The binder covers a largely hydrophobic surface of a PHP-associated protein from Candidatus Micrarchaeota, where aromatic and aliphatic side chains from helices and loops are bordered by lysines. All structures and binding outcomes described here come from computation, not from experiment.

Target sequence: MKIDFHIHTKYSPDSLTQPRDLAAKAKKLGIIPTVTDHNSIEAHNEMRSLGADFIPGEEISTDKGDLVALHINERIPKRIPFLEAIDNIHEQGGIAYLPHMYDHARSGAHVSDDEAKKVDVIEVFNARCLNPNFNHLAESFASRNKMLKAVGSDSHFLFEFGYNYNEFPDFDFNDPKALLKALKKVKFVTKKGPIYARGTTRFIYMGKKLLKII

Starting binder: SIIDKALEIAKKAKAKAQEAYEIADDKSLEAAEKDHPNYEETRDITGMPDILASILQLLIEALEKLRKKQ

The 70-residue minibinder uses its first helix to meet target K25, K28 and Y163, while its second runs past target F157, F159, Y196 and F203 toward L211. Each step makes swaps in the binder and is compared with the parent, the best design up to that point.

## Step 1: S54N, E61R

Binder S54 rests against target L16 and F157, and E61 only grazes target Q18 and I213. The pair is predicted to improve binding and becomes the parent. N54 keeps the serine's partners while R61 settles against I213. Either may fill space better, but their contributions cannot be separated.

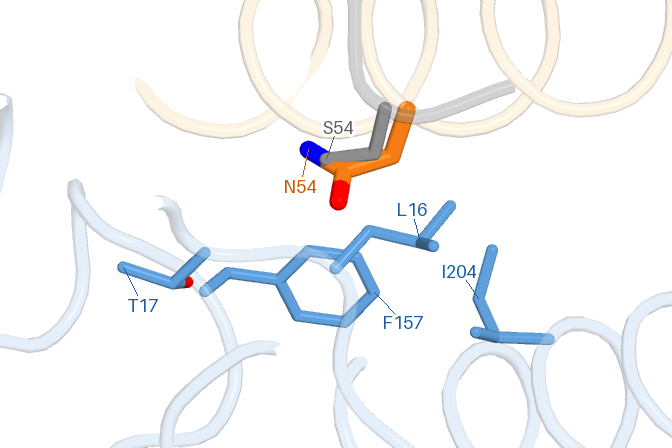
S54N beside target L16, T17, F157 and I204, with the old side chain gray, the new one orange and target residues blue. Throughout, dashed lines are the polar contacts of just the one model drawn; the description keeps to bonds found in a majority of the models.

## Step 2: S28R, R43I, I55Q

Binder S28 hydrogen-bonds to target Y163, R43 touches Y163 and G193 and bonds to the K192 backbone, and I55 contacts target F203. These swaps are predicted to impair binding and are dropped. R28 brings positive charge near target K25, I43 cannot make the backbone bond, and polar Q55 hardly reaches F203. Any of these could be costly.

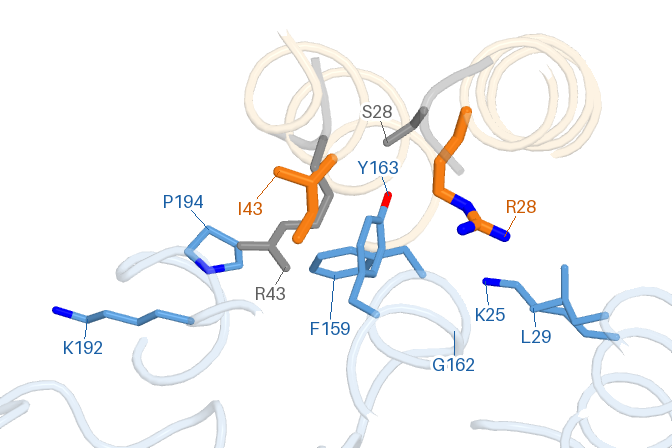
R43I and S28R with target K25, F159, Y163, K192 and P194.

## Step 3: D44T, D50N, I55Y

Binder D44 lies against target Y196, D50 bonds to the backbone of target L158 and F159, and I55 meets F203. Predicted binding is essentially unchanged, so the parent stays. T44 and N50 preserve the old interactions, suggesting that neither charge is essential. Y55 adds contact with target T200 and I204, without net benefit.

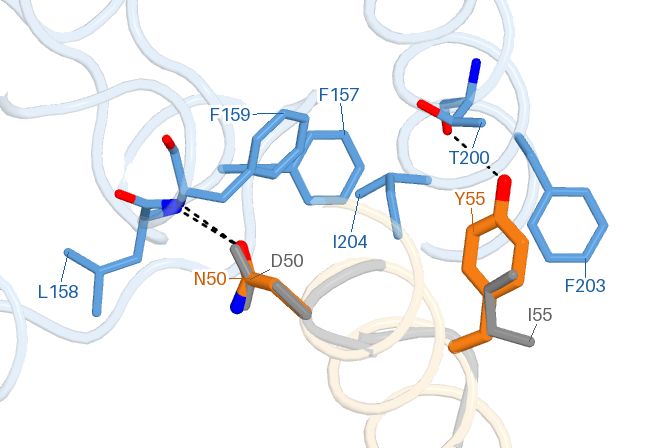
D50N and I55Y with target L158, F159, T200, F203 and I204.

## Step 4: L58Y

Binder L58 nestles among target L16, I204, G207 and K208. Tyrosine here is predicted to impair binding and is not kept. It reaches only L16 and L211, while binder N54 leaves target F157 and I55 leaves F203. The ring probably displaces the helix from a site that suits leucine.

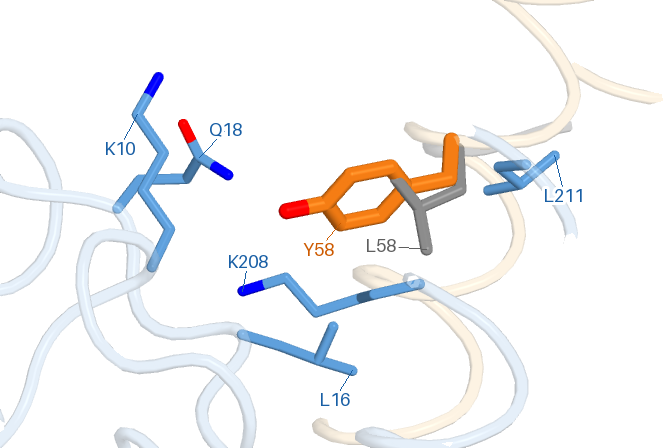
L58Y near target L16, K208 and L211, with the old binder overlaid on the new pose.

## Step 5: D25Y, D26N

Binder D25 forms a salt bridge with target K25 and a hydrogen bond with Y163, and D26 pairs with target K28. Replacing both is predicted to impair binding, and the parent stands. Y25 leans on the lysines and N26 scarcely meets K28. Lost charge pairing is the likely cause, and binder S28 and L29 also let go of Y163.

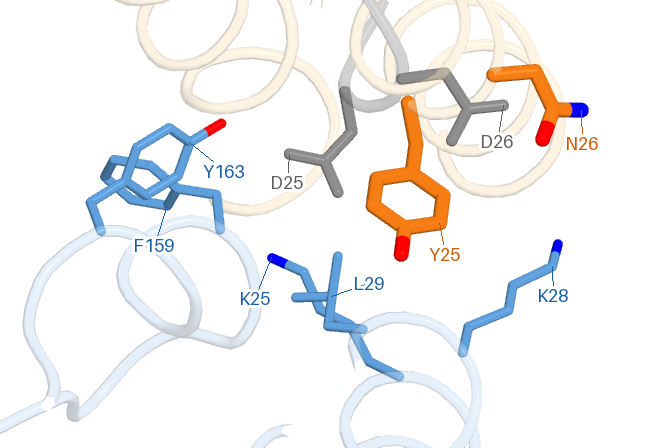
D25Y and D26N with target K25, K28 and Y163.

## Step 6: D25W, R43E

Binder D25 engages target K25 and Y163, while R43 touches Y163, G193 and the K192 backbone. The combination is predicted to impair binding severely and is discarded. W25 lies against K25 and K28 without a salt bridge, and E43 finds no lasting partner. Binder S28 and L29 again lose Y163, so several supports around that ring appear to fail together.

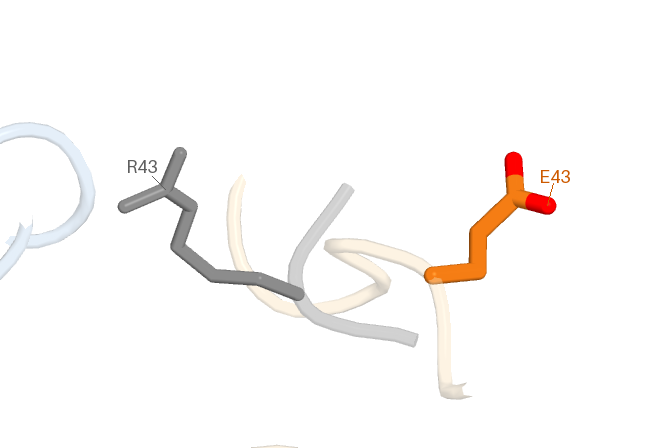
R43E, with the old binder overlaid on the new pose and no target residue near enough to draw.

## Step 7: N54Q

Binder N54 sits against target L16 and F157. Lengthening it is predicted to impair binding, so asparagine stays. Q54 gains a bond to the target T17 backbone but leaves F157, while binder I55 loses F203 and L58 loses G207 and K208. One extra methylene seems enough to disturb the neighboring packing.

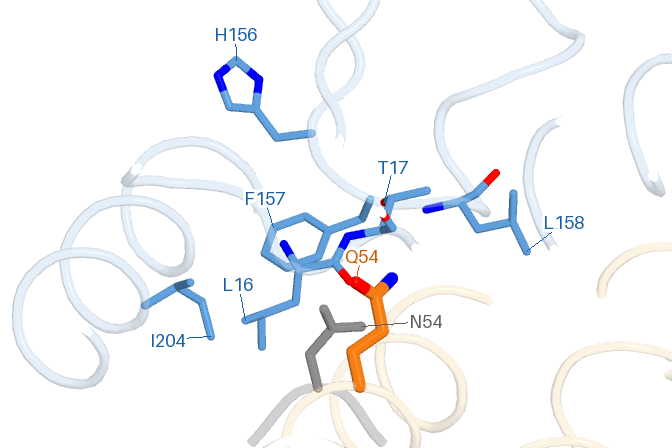
N54Q with target L16, T17, F157 and I204.

## Step 8: L29Q

Binder L29 touches target L29, G162 and Y163. The swap makes no appreciable difference to predicted binding and is not adopted. Q29 still meets target L29 and Y163 and bonds to the F161 backbone, perhaps offsetting the loss of hydrophobic character.

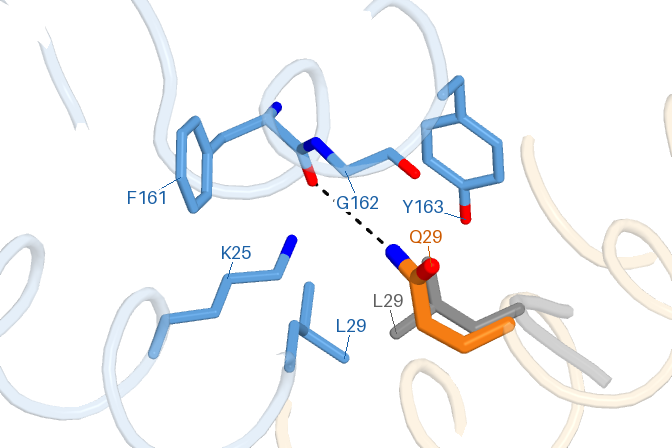
L29Q with target L29, F161, G162 and Y163.

## Step 9: A24L

Binder A24 has no persistent contact with the target. Leucine is predicted to improve binding and joins the parent. L24 makes no such contact either, so the interface does not explain the gain. Better packing within the binder is one possibility.

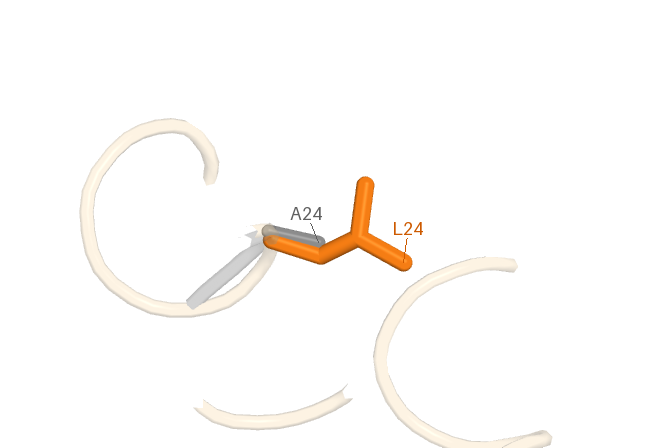
A24L, with no target residue near enough to draw.

## Step 10: E40L, R43Y, D44S

Binder E40 brushes target K192. R43 lies among target F159, Y163, G193 and P194 and bonds to the K192 backbone, and D44 rests on Y196. Together the swaps are predicted to improve binding, giving a new parent.

L40 covers K192 and G193, Y43 keeps the arginine's packing and adds target E160, and S44 meets P194 while retaining a main-chain bond to Y196. Binder Y39 now bonds to the K192 backbone, and A32 to K191. Uncharged side chains may fit this loop more closely, though no swap is isolated.

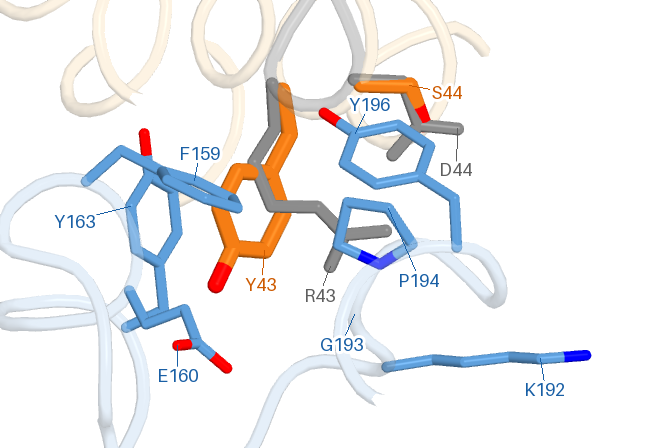
R43Y and D44S with target F159, E160, Y163, P194 and Y196.

## Step 11: S44R, I51L, A62N

Binder S44 contacts target P194 and Y196, I51 sits among F157, F159, Y196 and T200, and A62 touches L211. This set is predicted to impair binding and is left behind. R44 and L51 keep those partners, but N62 largely withdraws from L211. Binder N54 and I55 lose target F157 and F203, hinting at a shifted helix.

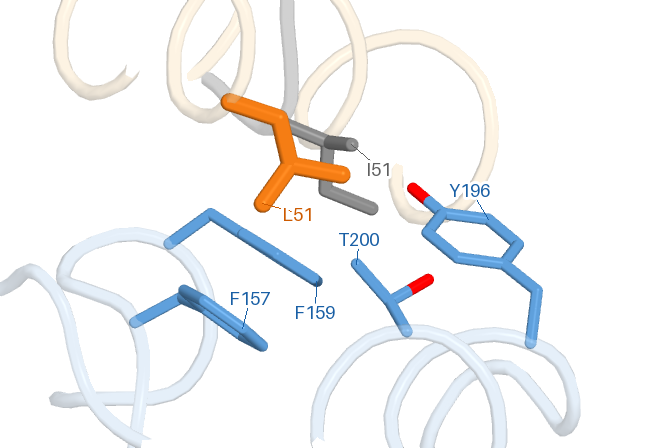
I51L with target F157, F159, Y196 and T200.

## Step 12: I51L, L58Y

Binder I51 occupies the aromatic cluster beside target T200, and L58 contacts target L16, I204, G207, K208 and L211. A large impairment of binding is predicted, and the parent is retained. Y58 adds backbone bonds to I204 and K208, yet L51 loses T200, and target F157 and F203 again part from binder N54 and I55. The new bonds apparently cannot compensate for poorer fit.

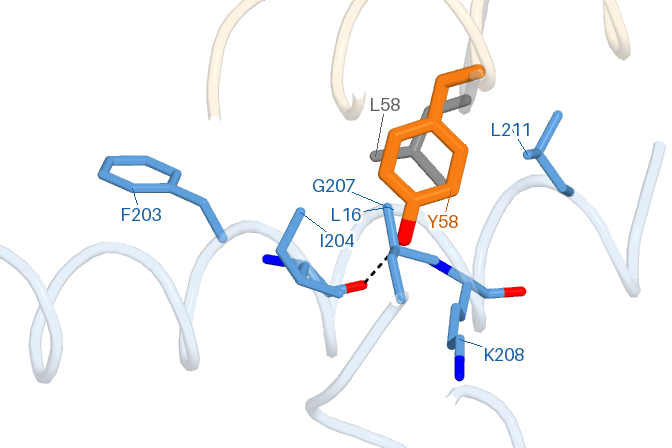
L58Y with target L16, I204, G207, K208 and L211.

## Step 13: L29I, L58Q

Binder L29 meets target L29, G162 and Y163, and L58 fills the site between target L16 and L211. The changes are predicted to impair binding, and both leucines stay. I29 loses G162, while Q58 loses L211 and bonds to the K208 backbone. An amide may be a poor match for that nonpolar site, although I29 could also contribute.

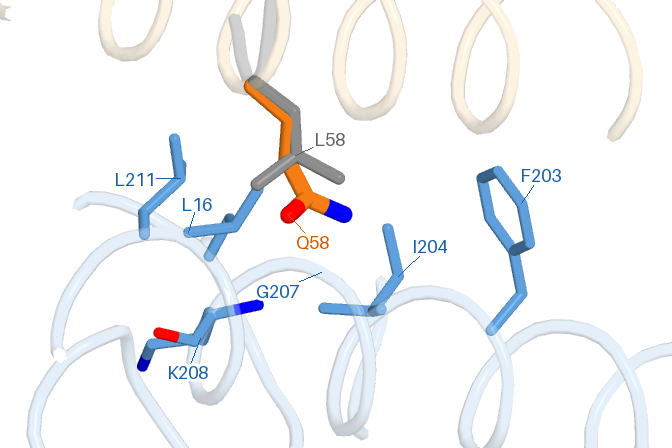
L58Q with target L16, I204, G207, K208 and L211.

## Step 14: L40F, I51V, Q57R

Binder L40 covers target K192 and G193, I51 contacts the aromatic cluster including F159, and Q57 skims target L16. Predicted binding stays about level, and the parent continues. F40 adds P194 and R57 reaches L16 and Q18, whereas the smaller V51 loses F159. Gains and losses may cancel.

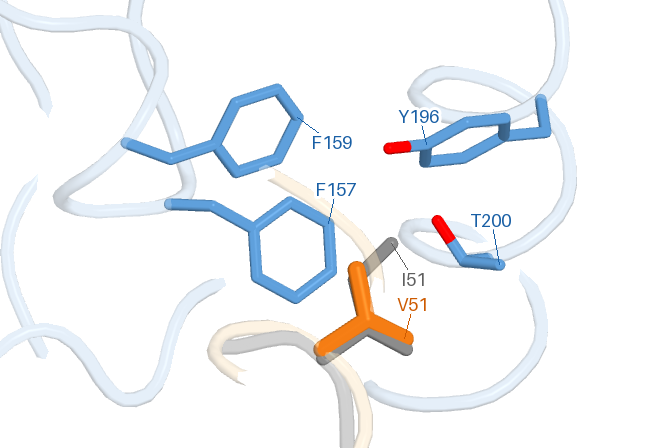
I51V with target F157, F159, Y196 and T200.

## Step 15: L29F, D35Q

Binder L29 lies against target L29, G162 and Y163, and D35, in the connecting loop, pairs with target K191. The swaps are predicted to impair binding and are set aside. F29 retains only target L29, and Q35 gives up the salt bridge. Binder A32 also loses its bond to K191, suggesting that this edge loosens.

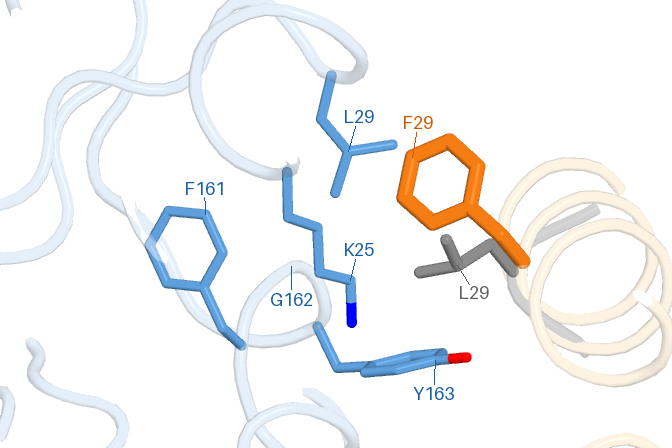
L29F with target L29, G162 and Y163.

## Step 16: S44N, D50E

Binder S44 touches target P194 and bonds to Y196, and D50 bonds to the backbone of target L158 and F159. This pair is predicted to impair binding, leaving the parent in place. Both new residues keep those bonds and add packing, while binder Y43 loses target E160. The contacts offer no clear explanation.

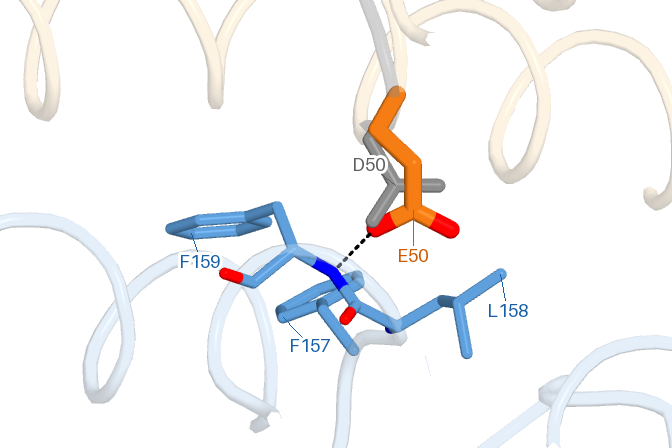
D50E with target F157, L158 and F159.

## Step 17: L29K, Y43K

Binder L29 and Y43 both touch target Y163, with Y43 also reaching F159, E160, G193 and P194. The lysines are predicted to impair binding and are not carried forward. K29 gains hydrogen bonds with G162 and Y163, but K43 loses E160 and G193. A flexible chain probably fills the tyrosine's space less well, and added positive charge may suit this lysine-rich border poorly.

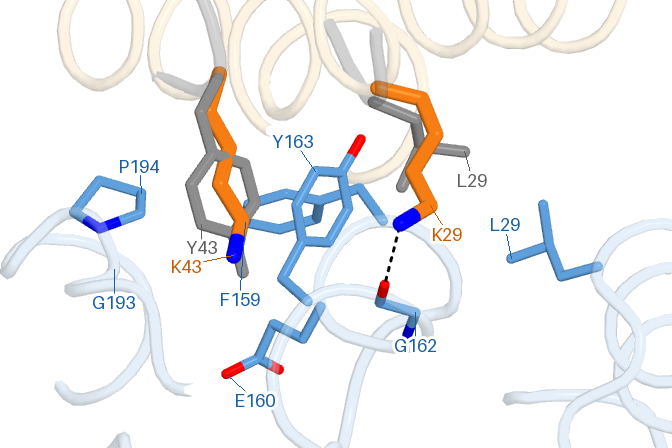
Y43K and L29K with target L29, F159, E160, G162, Y163 and G193.

## The resulting design

The best design is the parent from step 10, carrying A24L, E40L, R43Y, D44S, S54N and E61R. It is predicted to bind far better than the start, with a confidently modelled interface.

Final binder: SIIDKALEIAKKAKAKAQEAYEILDDKSLEAAEKDHPNYLETYSITGMPDILANILQLLIRALEKLRKKQ

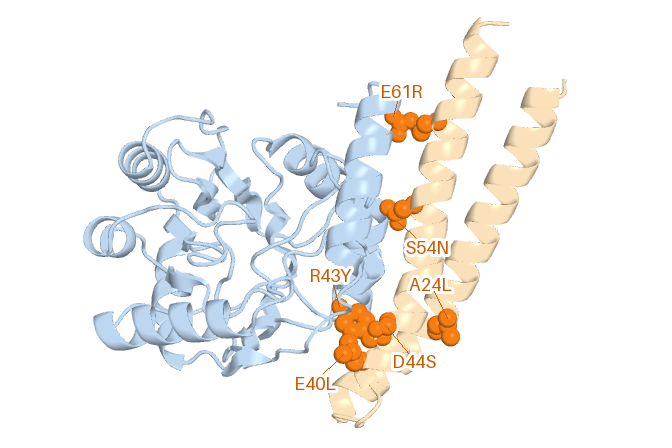
The final complex, with the target pale blue, the binder pale orange and side chains that differ from the start as orange spheres.

## What the target wants

The predictions favor closely fitted side chains along the binder's second helix: isoleucine at 51 among target F157, F159 and Y196, a hydrophobic residue at 55 against F203, and leucine at 58 between L16 and L211. Short polar residues suit binder positions 50, which bonds to target backbone, and 54, beside F157. L40, Y43 and S44 are favored as a group along target K192 to Y196.

At the border, the predictions favor acidic binder residues at 25, 26 and 35, opposite target K25, K28 and K191, and continued contact with target Y163 from binder 28, 29 and 43. Binder L24 also helps without touching the target.

The clearest swaps to avoid are L58Y and N54Q, each predicted to impair binding alone. Combinations that remove the salt bridges also fare poorly, and an added hydrogen bond seldom appears to repay disturbed hydrophobic packing.